Modelled mutations at the interface between a nanobody and a pentatricopeptide repeat protein

The site considered here posed a mixed chemical problem: a greasy helical surface, which rewards close nonpolar packing, edged with charged side chains and exposed backbone that call for polar partners. It belongs to a pentatricopeptide repeat-containing protein from Liliopsida (the sequence may be one domain of it), a member of a family of helical-repeat proteins best known for binding RNA. The binder was a nanobody of 118 residues. Both chains are numbered sequentially.

Target sequence: MKTPFNDDNAVSNSLVDSYAKCGNILYTRKVFDLMKEHDVISWNSLISGYAVHGLGIDALSLFRKMIDEGPKPME

Starting nanobody sequence: QVQLVESGGGLVQAGGSLRLSCAASGSISRLLLMGWYRQAPGKQRDFLAVISLGGETDYADSVKGRFTISRDNAKNTAYLQMNSLKVEDTAVYYCAALALSGGFSMYWGQGTQVTVSS

Structure prediction before any mutation:
């Protein structure tokens, strides 16, 4: 089977699918919740996923939670 | 790499006002979130406010009605207008941001001292 991508529309649809799959907020949230510890990278990934995918209000409350409960990276 | 620099702190009498600024510089593609927190010696971090690129805001209950966060997206700058200041507001005030610069990352400022005298 040959590559399915042969024009700009196919590439664009693939990127949208990839962003949707990479930004699957429920899956991202599940993985985050199963981690025993959260660092700046894990908080950043979760908050970025919410912010990028148009869930800005939810991203605000996660930012707040990170400030209140998460690690503060020094420099 | 993104740097955050706070300014506008200082000494103010109780009941007074201050306006803090947080200017972001460096290789910035997007500044998704900008926010403020504070910390006084021996105390936990105290979230204050956060604002999204689209202008949505959230505030800690303790400052709601007294503090207002805003941003100027053209200048990559967030502001914290602090009114009706109390001695209890004395702390170092820090800016934090979620920004795209190659990848998404959190960035933190160095802090600016706010001292409220009675």
């Amino acid at each position: 089977m040959k590559t399915p991508f042969n024009d700009d529309n196919a590439v664009s649809n693939s990127l949208v699918d990839s962003y949707a799959k990479c930004g699957n907020i429920l899956y991202t949230r599940k993985v985050f919740d199963l981690m025993k510890e959260h660092d700046v990278i894990s908080w950043n990934s979760l908050i970025s996923g919410y912010a990028v995918h148009g869930l800005g209000i939810d991203a605000l409350s996660l930012f707040r939670k990170m400030i209140d409960e998460g690690p503060k990276p020094m420099e | 790499q993104v740097q955050l620099v706070e300014s506008g702190g200082g000494l103010v009498q109780a009941g007074g006002s201050l306006r803090l600024s947080c200017a972001a510089s460096g290789s910035i593609s997007r500044l998704l979130l900008m926010g403020w927190y504070r910390q006084a010696p021996g105390k936990q971090r105290d979230f204050l406010a956060v604002i999204s690129l689209g202008g949505e805001t959230d505030y800690a209950d303790s400052v709601k009605g007294r503090f207002t966060i805003s941003r100027d997206n053209a200048k990559n700058t967030a502001y914290l207008q602090m009114n009706s200041l109390k001695v209890e507001d004395t702390a170092v005030y820090y800016c934090a941001a979620l920004a795209l610069s190659g990848g998404f990352s959190m960035y933190w400022g160095q802090g600016t001292q706010v001292t409220v005298s009675s």

On the target, I47, V52, I57, A59, L60, F63, M66 and I67 supplied most of the nonpolar surface, while K21, N44 and R64 offered polar or charged groups. In the starting nanobody, L33 in CDR1 packed on target A59 and F63, and V50 in CDR2 on L60 and F63. D58, also in CDR2, formed a salt bridge with R64. In CDR3, L98 packed on I47, F104 on S48 and V52, and M106 on F63 and M66. Framework residues Y37, R45, F47 and W108 covered the end of the site around I67, G70, K72 and P73.

All structures and binding outcomes below were computed, not measured. Each variant was compared with the reference, meaning the best design up to that point.

The first variant combined G35F in CDR1 with F104S in CDR3. For the G35F/F104S variant, binding to the target probably persisted unchanged, and the starting design remained the reference. F35 packed on target F63, which G35 had hardly met. S104 packed on N44, whereas F104 had packed on S48 and V52. The binder also shifted: L32 gained S48 and V52, but L33 lost A59 and F63, and Y37 lost I67. These gains and losses may have offset one another.

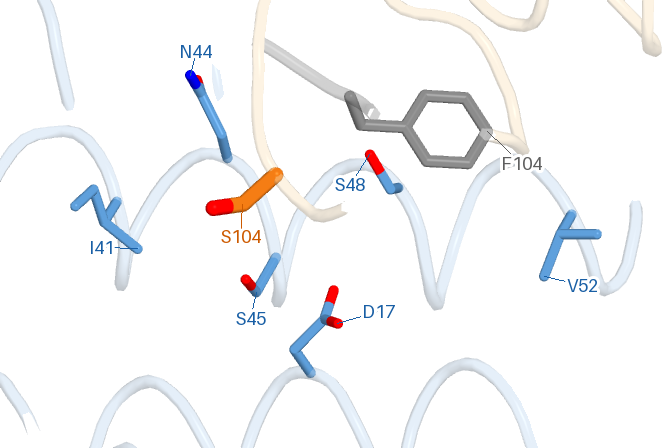
Close-up of F104S near target residues N44, S48 and V52, with the old side chain in gray, the new one in orange and the target in blue. The close-ups each come from a single predicted structure, whose polar contacts are dashed; only those that persist from model to model count as bonds in the text.

The next variant carried V50I and S52K, both in CDR2. If V50I and S52K were made together, binding to the target was likely to be poorer, so the reference stayed. V50 had packed on L60 and F63, and S52 had only grazed L60. The variant's placement was too uncertain for its new contacts to be read. One possible reason is that the long, charged lysine suited this nonpolar neighborhood poorly, but the two mutations were not separated.

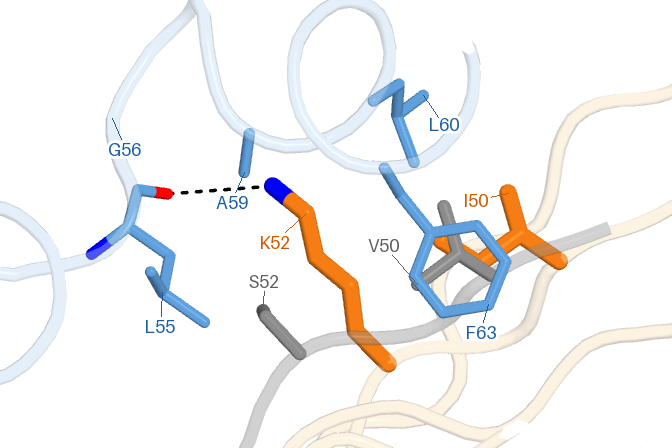
Close-up of V50I and S52K near target residues G56, L60 and F63.

L33D in CDR1 was then paired with M106S in CDR3. Honestly, the L33D/M106S mutant looked like a step backward in the prediction, and it was not carried forward. L33 had packed on A59 and F63, and M106 on F63 and M66. No reliable arrangement emerged for the replacements. Both mutations put polar groups where nonpolar side chains had met F63, which plausibly weakened the packing.

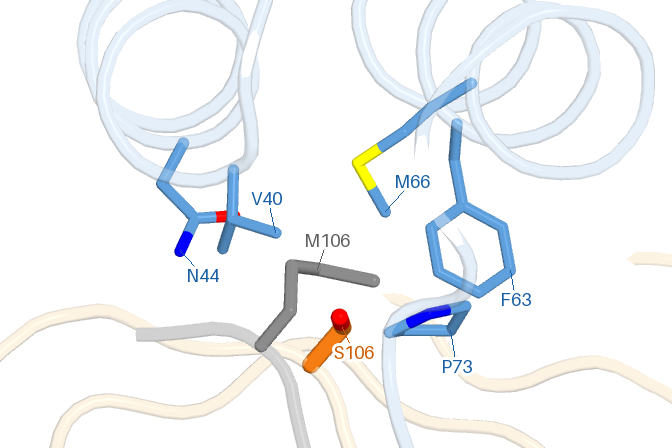
Close-up of M106S near target residues N44, F63 and M66.

A further variant joined L33R in CDR1 to I51L in CDR2. The L33R/I51L variant was predicted to bind the target worse, leaving the reference in place. L33 again gave up a position against A59 and F63, while I51 had made only marginal contact with L60. The model did not settle on a trustworthy placement. Arginine's charge was probably a poor match for the nonpolar surface, though I51L may have contributed.

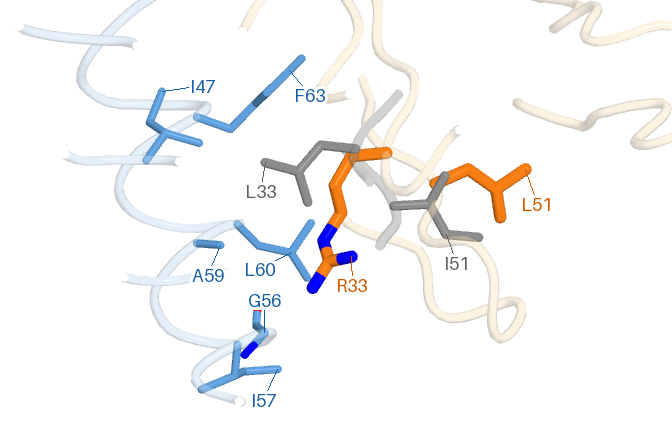
Close-up of L33R and I51L near target residues A59, L60 and F63.

F104G, in CDR3, was tested alone. For the F104G variant, binding to the target probably improved, and this design became the reference. The phenylalanine's packing on S48 and V52 disappeared, but the backbone of G104 formed a hydrogen bond to N44. Elsewhere, L32 packed on S48, and R45 packed on P73 and reached the backbone of P71 with a side-chain hydrogen bond. Removing the bulky side chain may have allowed a closer approach here.

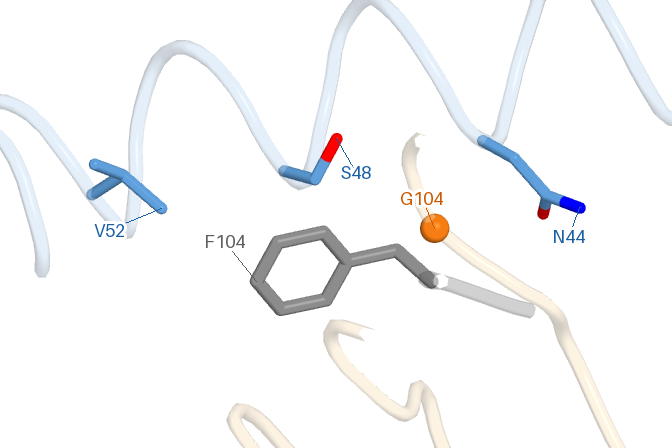
Close-up of F104G near target residues N44, S48 and V52.

With G104 retained, L33I in CDR1 was combined with V50A in CDR2. If L33I and V50A were made together, binding to the target was likely to be better; both were carried forward. L33 had packed on F63 in the reference, whereas I33 packed on A59, L60 and F63. A50 kept contact with F63 but lost L60. In addition, L32 reached V52, S52 packed on L60, and the backbone of F47 hydrogen-bonded to D68. A smaller residue at position 50 may have left room for its neighbors, but neither mutation can be credited alone.

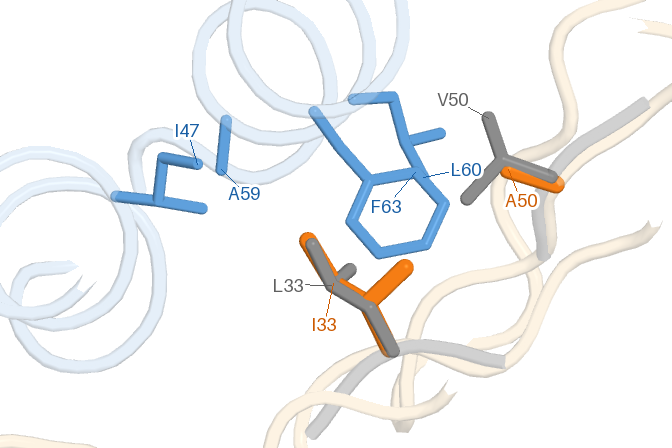
Close-up of L33I and V50A near target residues A59, L60 and F63.

The following variant held four mutations: R30Y and I33T in CDR1, and E56V and T57S in CDR2. Honestly, the R30Y/I33T/E56V/T57S mutant looked like a large step backward in the prediction, and the reference was kept. Y30 gained A51, and V56 touched L60 as well as the I57 contact already made by E56. T33, however, kept only F63 from the three residues that I33 had packed on, and S57 touched L60 as lightly as T57 had. L32 also exchanged S48 and V52 for A59, and R45 lost P73. The smaller nonpolar surface of threonine may have contributed to the decline.

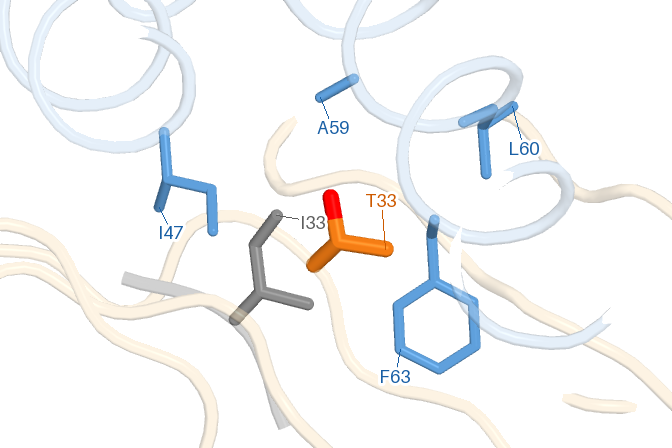
Close-up of I33T near target residues A59, L60 and F63.

L32V and G35S in CDR1 were next joined by S52R in CDR2 and A96D in CDR3. The L32V/G35S/S52R/A96D variant was predicted to bind the target much worse, and none of its mutations was kept. In the reference, L32 packed on S48, A51 and V52, and S52 packed on L60, while G35 and A96 made only slight contact around F63. The variant's own contacts could not be assigned with confidence. Adding charge at positions 52 and 96, close to nonpolar target residues, was a plausible liability, though the cause remains unresolved among four mutations.

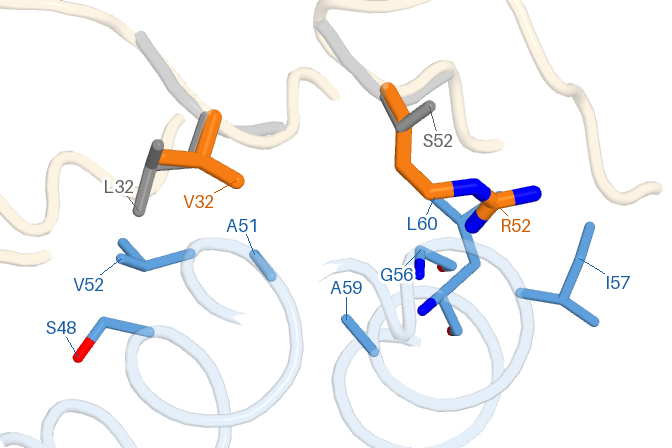
Close-up of S52R and L32V, with the variant laid onto the earlier design's pose, near target residues S48, V52 and L60.

L53A in CDR2 was paired with L100Y in CDR3. For the L53A/L100Y variant, binding to the target probably improved, and both mutations entered the reference. Position 53 had no steady contact before or after. L100 had packed on V52, whereas Y100 packed on both S48 and V52. The backbone of G102 gained a hydrogen bond to K21, while D58 lost its packing on L60 and the backbone of G103 lost a hydrogen bond to S48. The larger aromatic ring may explain the wider packing, but the pair was not separated.

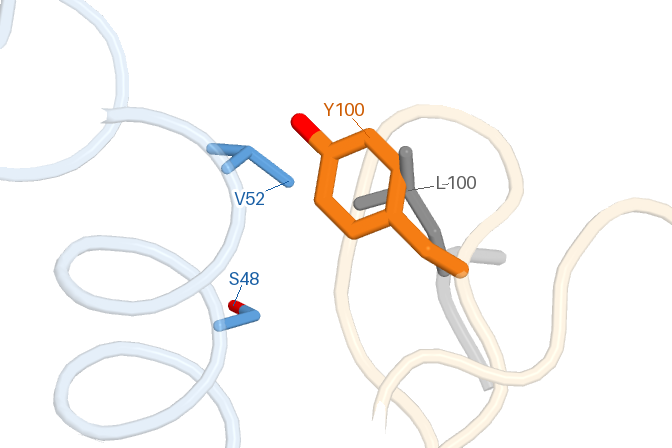
Close-up of L100Y near target residues S48 and V52.

Two CDR3 mutations, G103D and S105I, were then introduced together. If G103D and S105I were made, binding to the target was likely to be comparable, so the reference did not change. D103 formed a salt bridge with K21, which G103 had scarcely touched, but it also lay close to target D17, another negative charge. That attraction and repulsion may have largely canceled. I105, like S105, made only slight contact with N44.

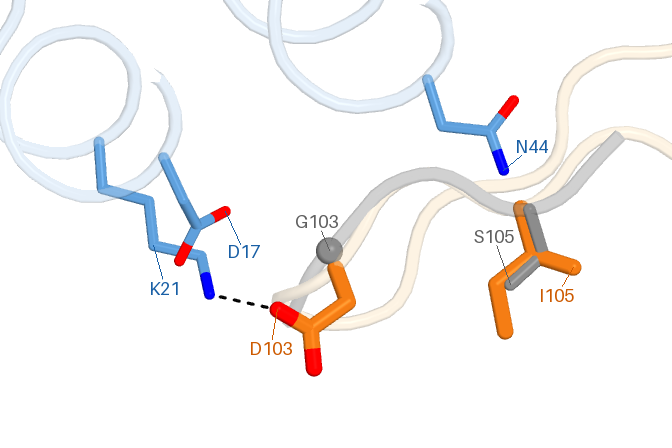
Close-up of G103D and S105I near target residues D17, K21 and N44.

Another variant carried I51Y and D58Y in CDR2 with L98R and M106S in CDR3. Honestly, the I51Y/D58Y/L98R/M106S mutant looked like a large step backward in the prediction, and the reference stood. There were new contacts: R98 hydrogen-bonded to N44 and S48 and packed on N44, I47 and F63; S106 hydrogen-bonded to N44; and Y58 packed on L60, S61 and R64. Y51 touched L60 no more firmly than I51 had. Against this, D58's salt bridge with R64 and M106's packing on F63 and M66 were gone, and L32 lost A51 and V52. The added polar contacts apparently did not repay those losses.

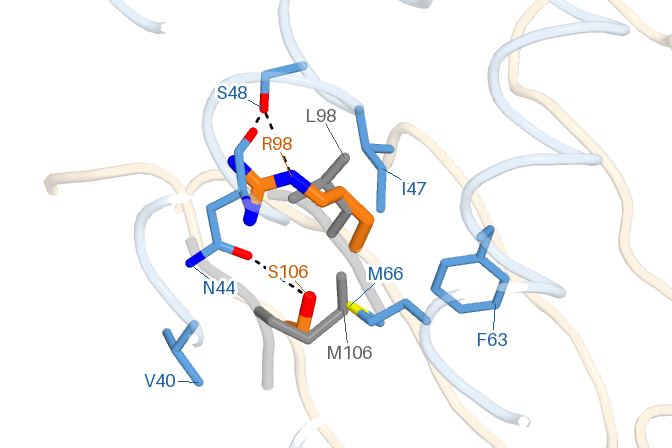
Close-up of L98R and M106S near target residues N44, I47, F63 and M66.

The next combination was I33W in CDR1, A50Y in CDR2, and G104Y and M106L in CDR3. The I33W/A50Y/G104Y/M106L variant was predicted to bind the target much worse and was set aside. It replaced I33, which packed on A59, L60 and F63; A50, on F63; G104, with its backbone hydrogen bond to N44; and M106, on F63 and M66. No dependable placement was found. Three of the mutations added considerable bulk, so crowding is a reasonable inference, but the individual effects are unknown.

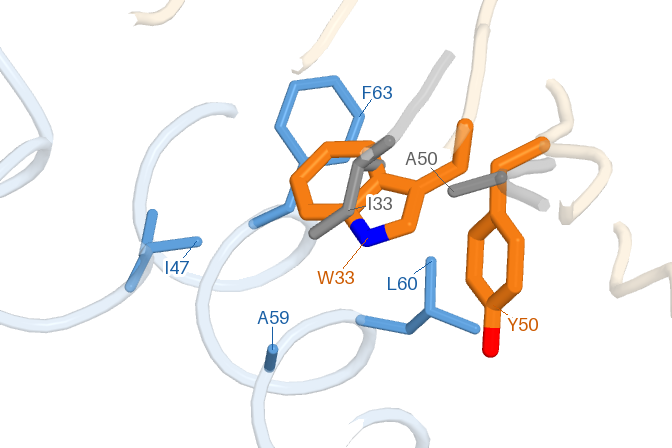
Close-up of I33W and A50Y near target residues A59, L60 and F63.

D58P, in CDR2, was examined as a single mutation. For the D58P variant, binding to the target probably deteriorated, and by a large margin; D58 was retained. Uncharged P58 packed on L60 but could not replace the salt bridge with R64, the likeliest reason for the decline. F47 also lost F63, and the backbone hydrogen bonds from Y59 to R64 and from G102 to K21 disappeared. New contacts between M106 and N44, including a backbone hydrogen bond, did not compensate.

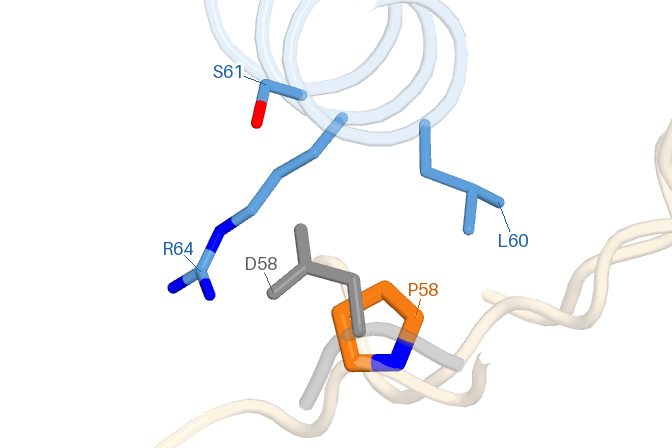
Close-up of D58P near target residues L60, S61 and R64.

Y100F and G104T were placed together in CDR3. If Y100F and G104T were made, binding to the target was likely to be much poorer, and the reference was unchanged. Y100 had packed on S48 and V52, but F100 held no steady contact. T104 packed on S48 in place of G104's backbone hydrogen bond to N44. L32 lost A51, and G102 lost its backbone hydrogen bond to K21. The loss of tyrosine's polar hydroxyl may have mattered, but G104T could equally have disturbed the loop.

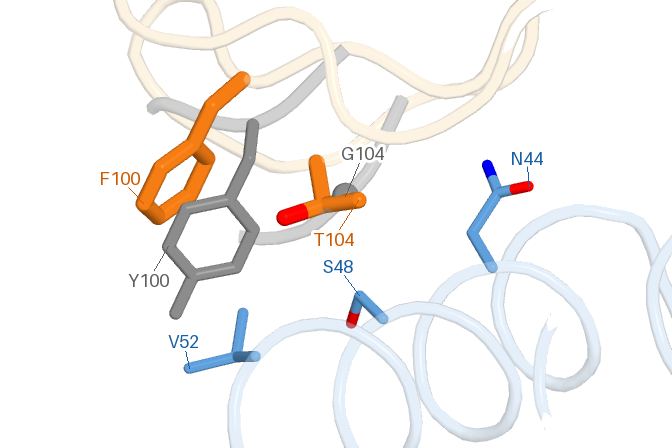
Close-up of G104T and Y100F near target residues N44, S48 and V52.

S52G in CDR2 was combined with G104L in CDR3. Honestly, the S52G/G104L mutant looked like a large step backward in the prediction, and it did not replace the reference. S52 had packed on L60, and the backbone of G104 had hydrogen-bonded to N44. The replacements' contacts were too uncertain to interpret. Leucine's added bulk at position 104 may have been unfavorable, although the loss of the serine side chain was tested at the same time.

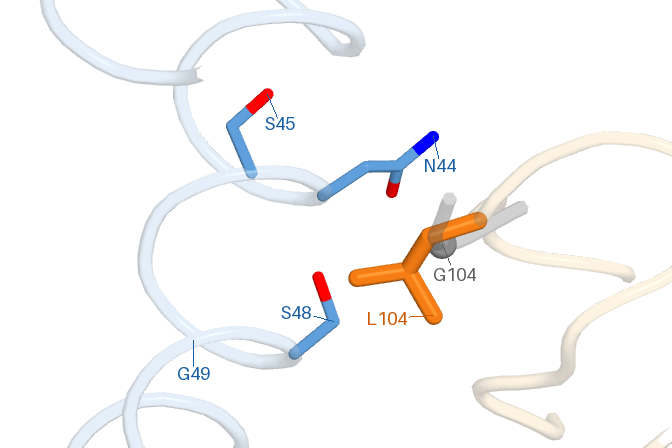
Close-up of G104L, with the variant laid onto the earlier design's pose, near target residues N44 and S48.

A four-mutation variant brought S29D in CDR1, S52N and Y59R in CDR2, and S105I in CDR3. The S29D/S52N/Y59R/S105I variant was predicted to bind the target better, and all four mutations joined the reference. N52 kept the packing on L60 and added a side-chain hydrogen bond to the backbone of G56. Position 29 made no steady contact before or after, and I105 touched N44 as slightly as S105 had. R59 lost the backbone hydrogen bond that Y59 had made to R64. The polar amide of N52 offers the clearest explanation, but the other three mutations were not tested apart from it.

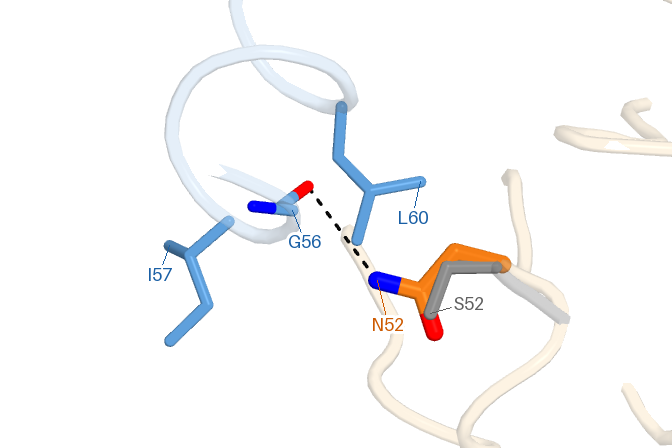
Close-up of S52N near target residues G56, I57 and L60.

L32Y, in CDR1, was tested alone. For the L32Y variant, binding to the target probably deteriorated sharply, so L32 was kept. Y32 still packed on A51 and V52 but lost S48. Y100 also lost S48, and the backbone hydrogen bond from G102 to K21 vanished. The larger tyrosine may have fitted less well beside the CDR3 loop, though the lost contacts only partly account for so large a drop.

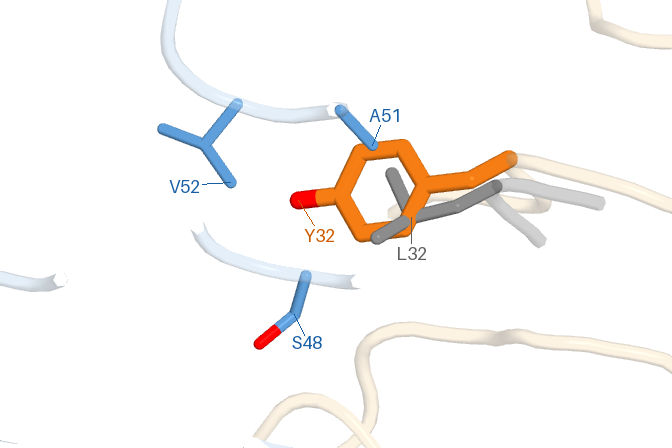
Close-up of L32Y near target residues S48, A51 and V52.

R30E, also in CDR1, was another single mutation. If R30E was made, binding to the target was likely to be comparable, and the reference kept R30. The arginine had only brushed V52, and the glutamate made no steady contact. Reversing the charge probably mattered little because the side chain had so small a part in the interface.

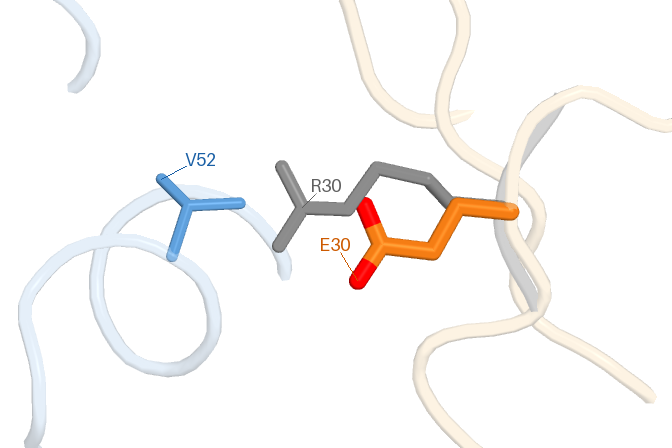
Close-up of R30E near target residue V52.

L32F in CDR1 was paired with G104E in CDR3. Honestly, the L32F/G104E mutant looked like a large step backward in the prediction, and the reference was retained. F32 packed on S48 and V52 but lost A51. E104 packed on S48 and formed a salt bridge with K21, yet it sat near the like-charged D17 and replaced G104's backbone hydrogen bond to N44. L98 gained N44, but Y100 lost both S48 and V52, and G102 lost its backbone hydrogen bond to K21. The added bulk may have disturbed this shared surface, with neither mutation separable as the cause.

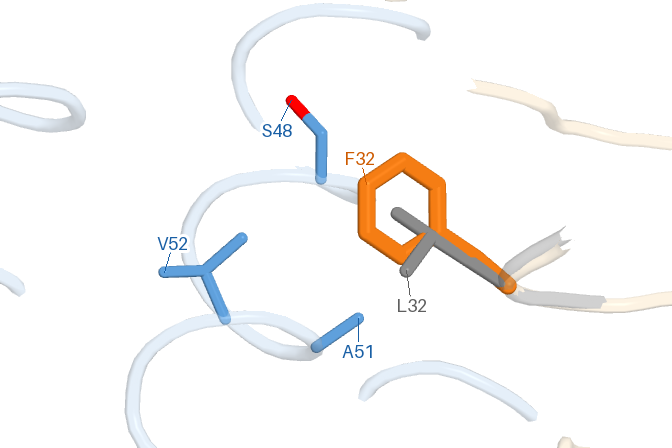
Close-up of L32F near target residues S48, A51 and V52.

The best design overall was therefore the reference set by the S29D/S52N/Y59R/S105I variant, which also carried L33I, V50A, L53A, L100Y and F104G. It was predicted to bind far better than the starting nanobody, with a confidently modelled interface.

Final nanobody sequence: QVQLVESGGGLVQAGGSLRLSCAASGSIDRLLIMGWYRQAPGKQRDFLAAINAGGETDRADSVKGRFTISRDNAKNTAYLQMNSLKVEDTAVYYCAALAYSGGGIMYWGQGTQVTVSS

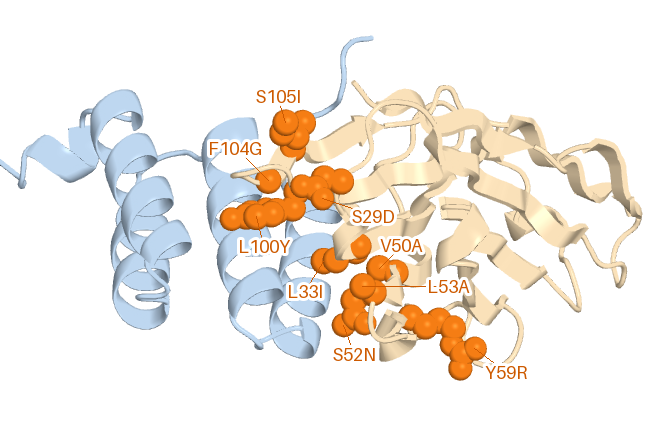
The whole final complex, with the target in pale blue, the binder in pale orange and the side chains that differ from the start as orange spheres.

For this target, the predictions favored a nonpolar core with a few well-placed polar contacts. At binder position 33, a medium-sized aliphatic residue suited A59, L60 and F63; isoleucine appeared in an improved pair, while variants with aspartate, arginine, threonine or tryptophan all fared worse, always alongside other mutations. Position 32 favored leucine against S48, A51 and V52: tyrosine alone was strongly unfavorable, and valine and phenylalanine appeared only in failing combinations. Small alanine was acceptable at position 50, and methionine at 106 served F63 and M66, with serine and leucine there found only in poorer variants.

Polar groups were most useful where they had a definite partner. D58 should be kept for its salt bridge with R64, since proline alone caused a large predicted loss. N52 was promising for its bond to the G56 backbone, whereas lysine, arginine and glycine at that position occurred in weaker combinations. In CDR3, glycine at 104 had the firmest support, having improved the prediction by itself; serine came with an unchanged result, and tyrosine, threonine, leucine and glutamate with large losses, all in combinations. Y100 was favored over phenylalanine for contact with S48 and V52, subject to the same doubt. The framework contacts of Y37, R45, F47 and W108 were never mutated, so they are best preserved rather than assumed optimal. The main things to avoid were charge facing the nonpolar core, extra bulk at position 104, and new salt bridges to K21 that also bring negative charge near D17.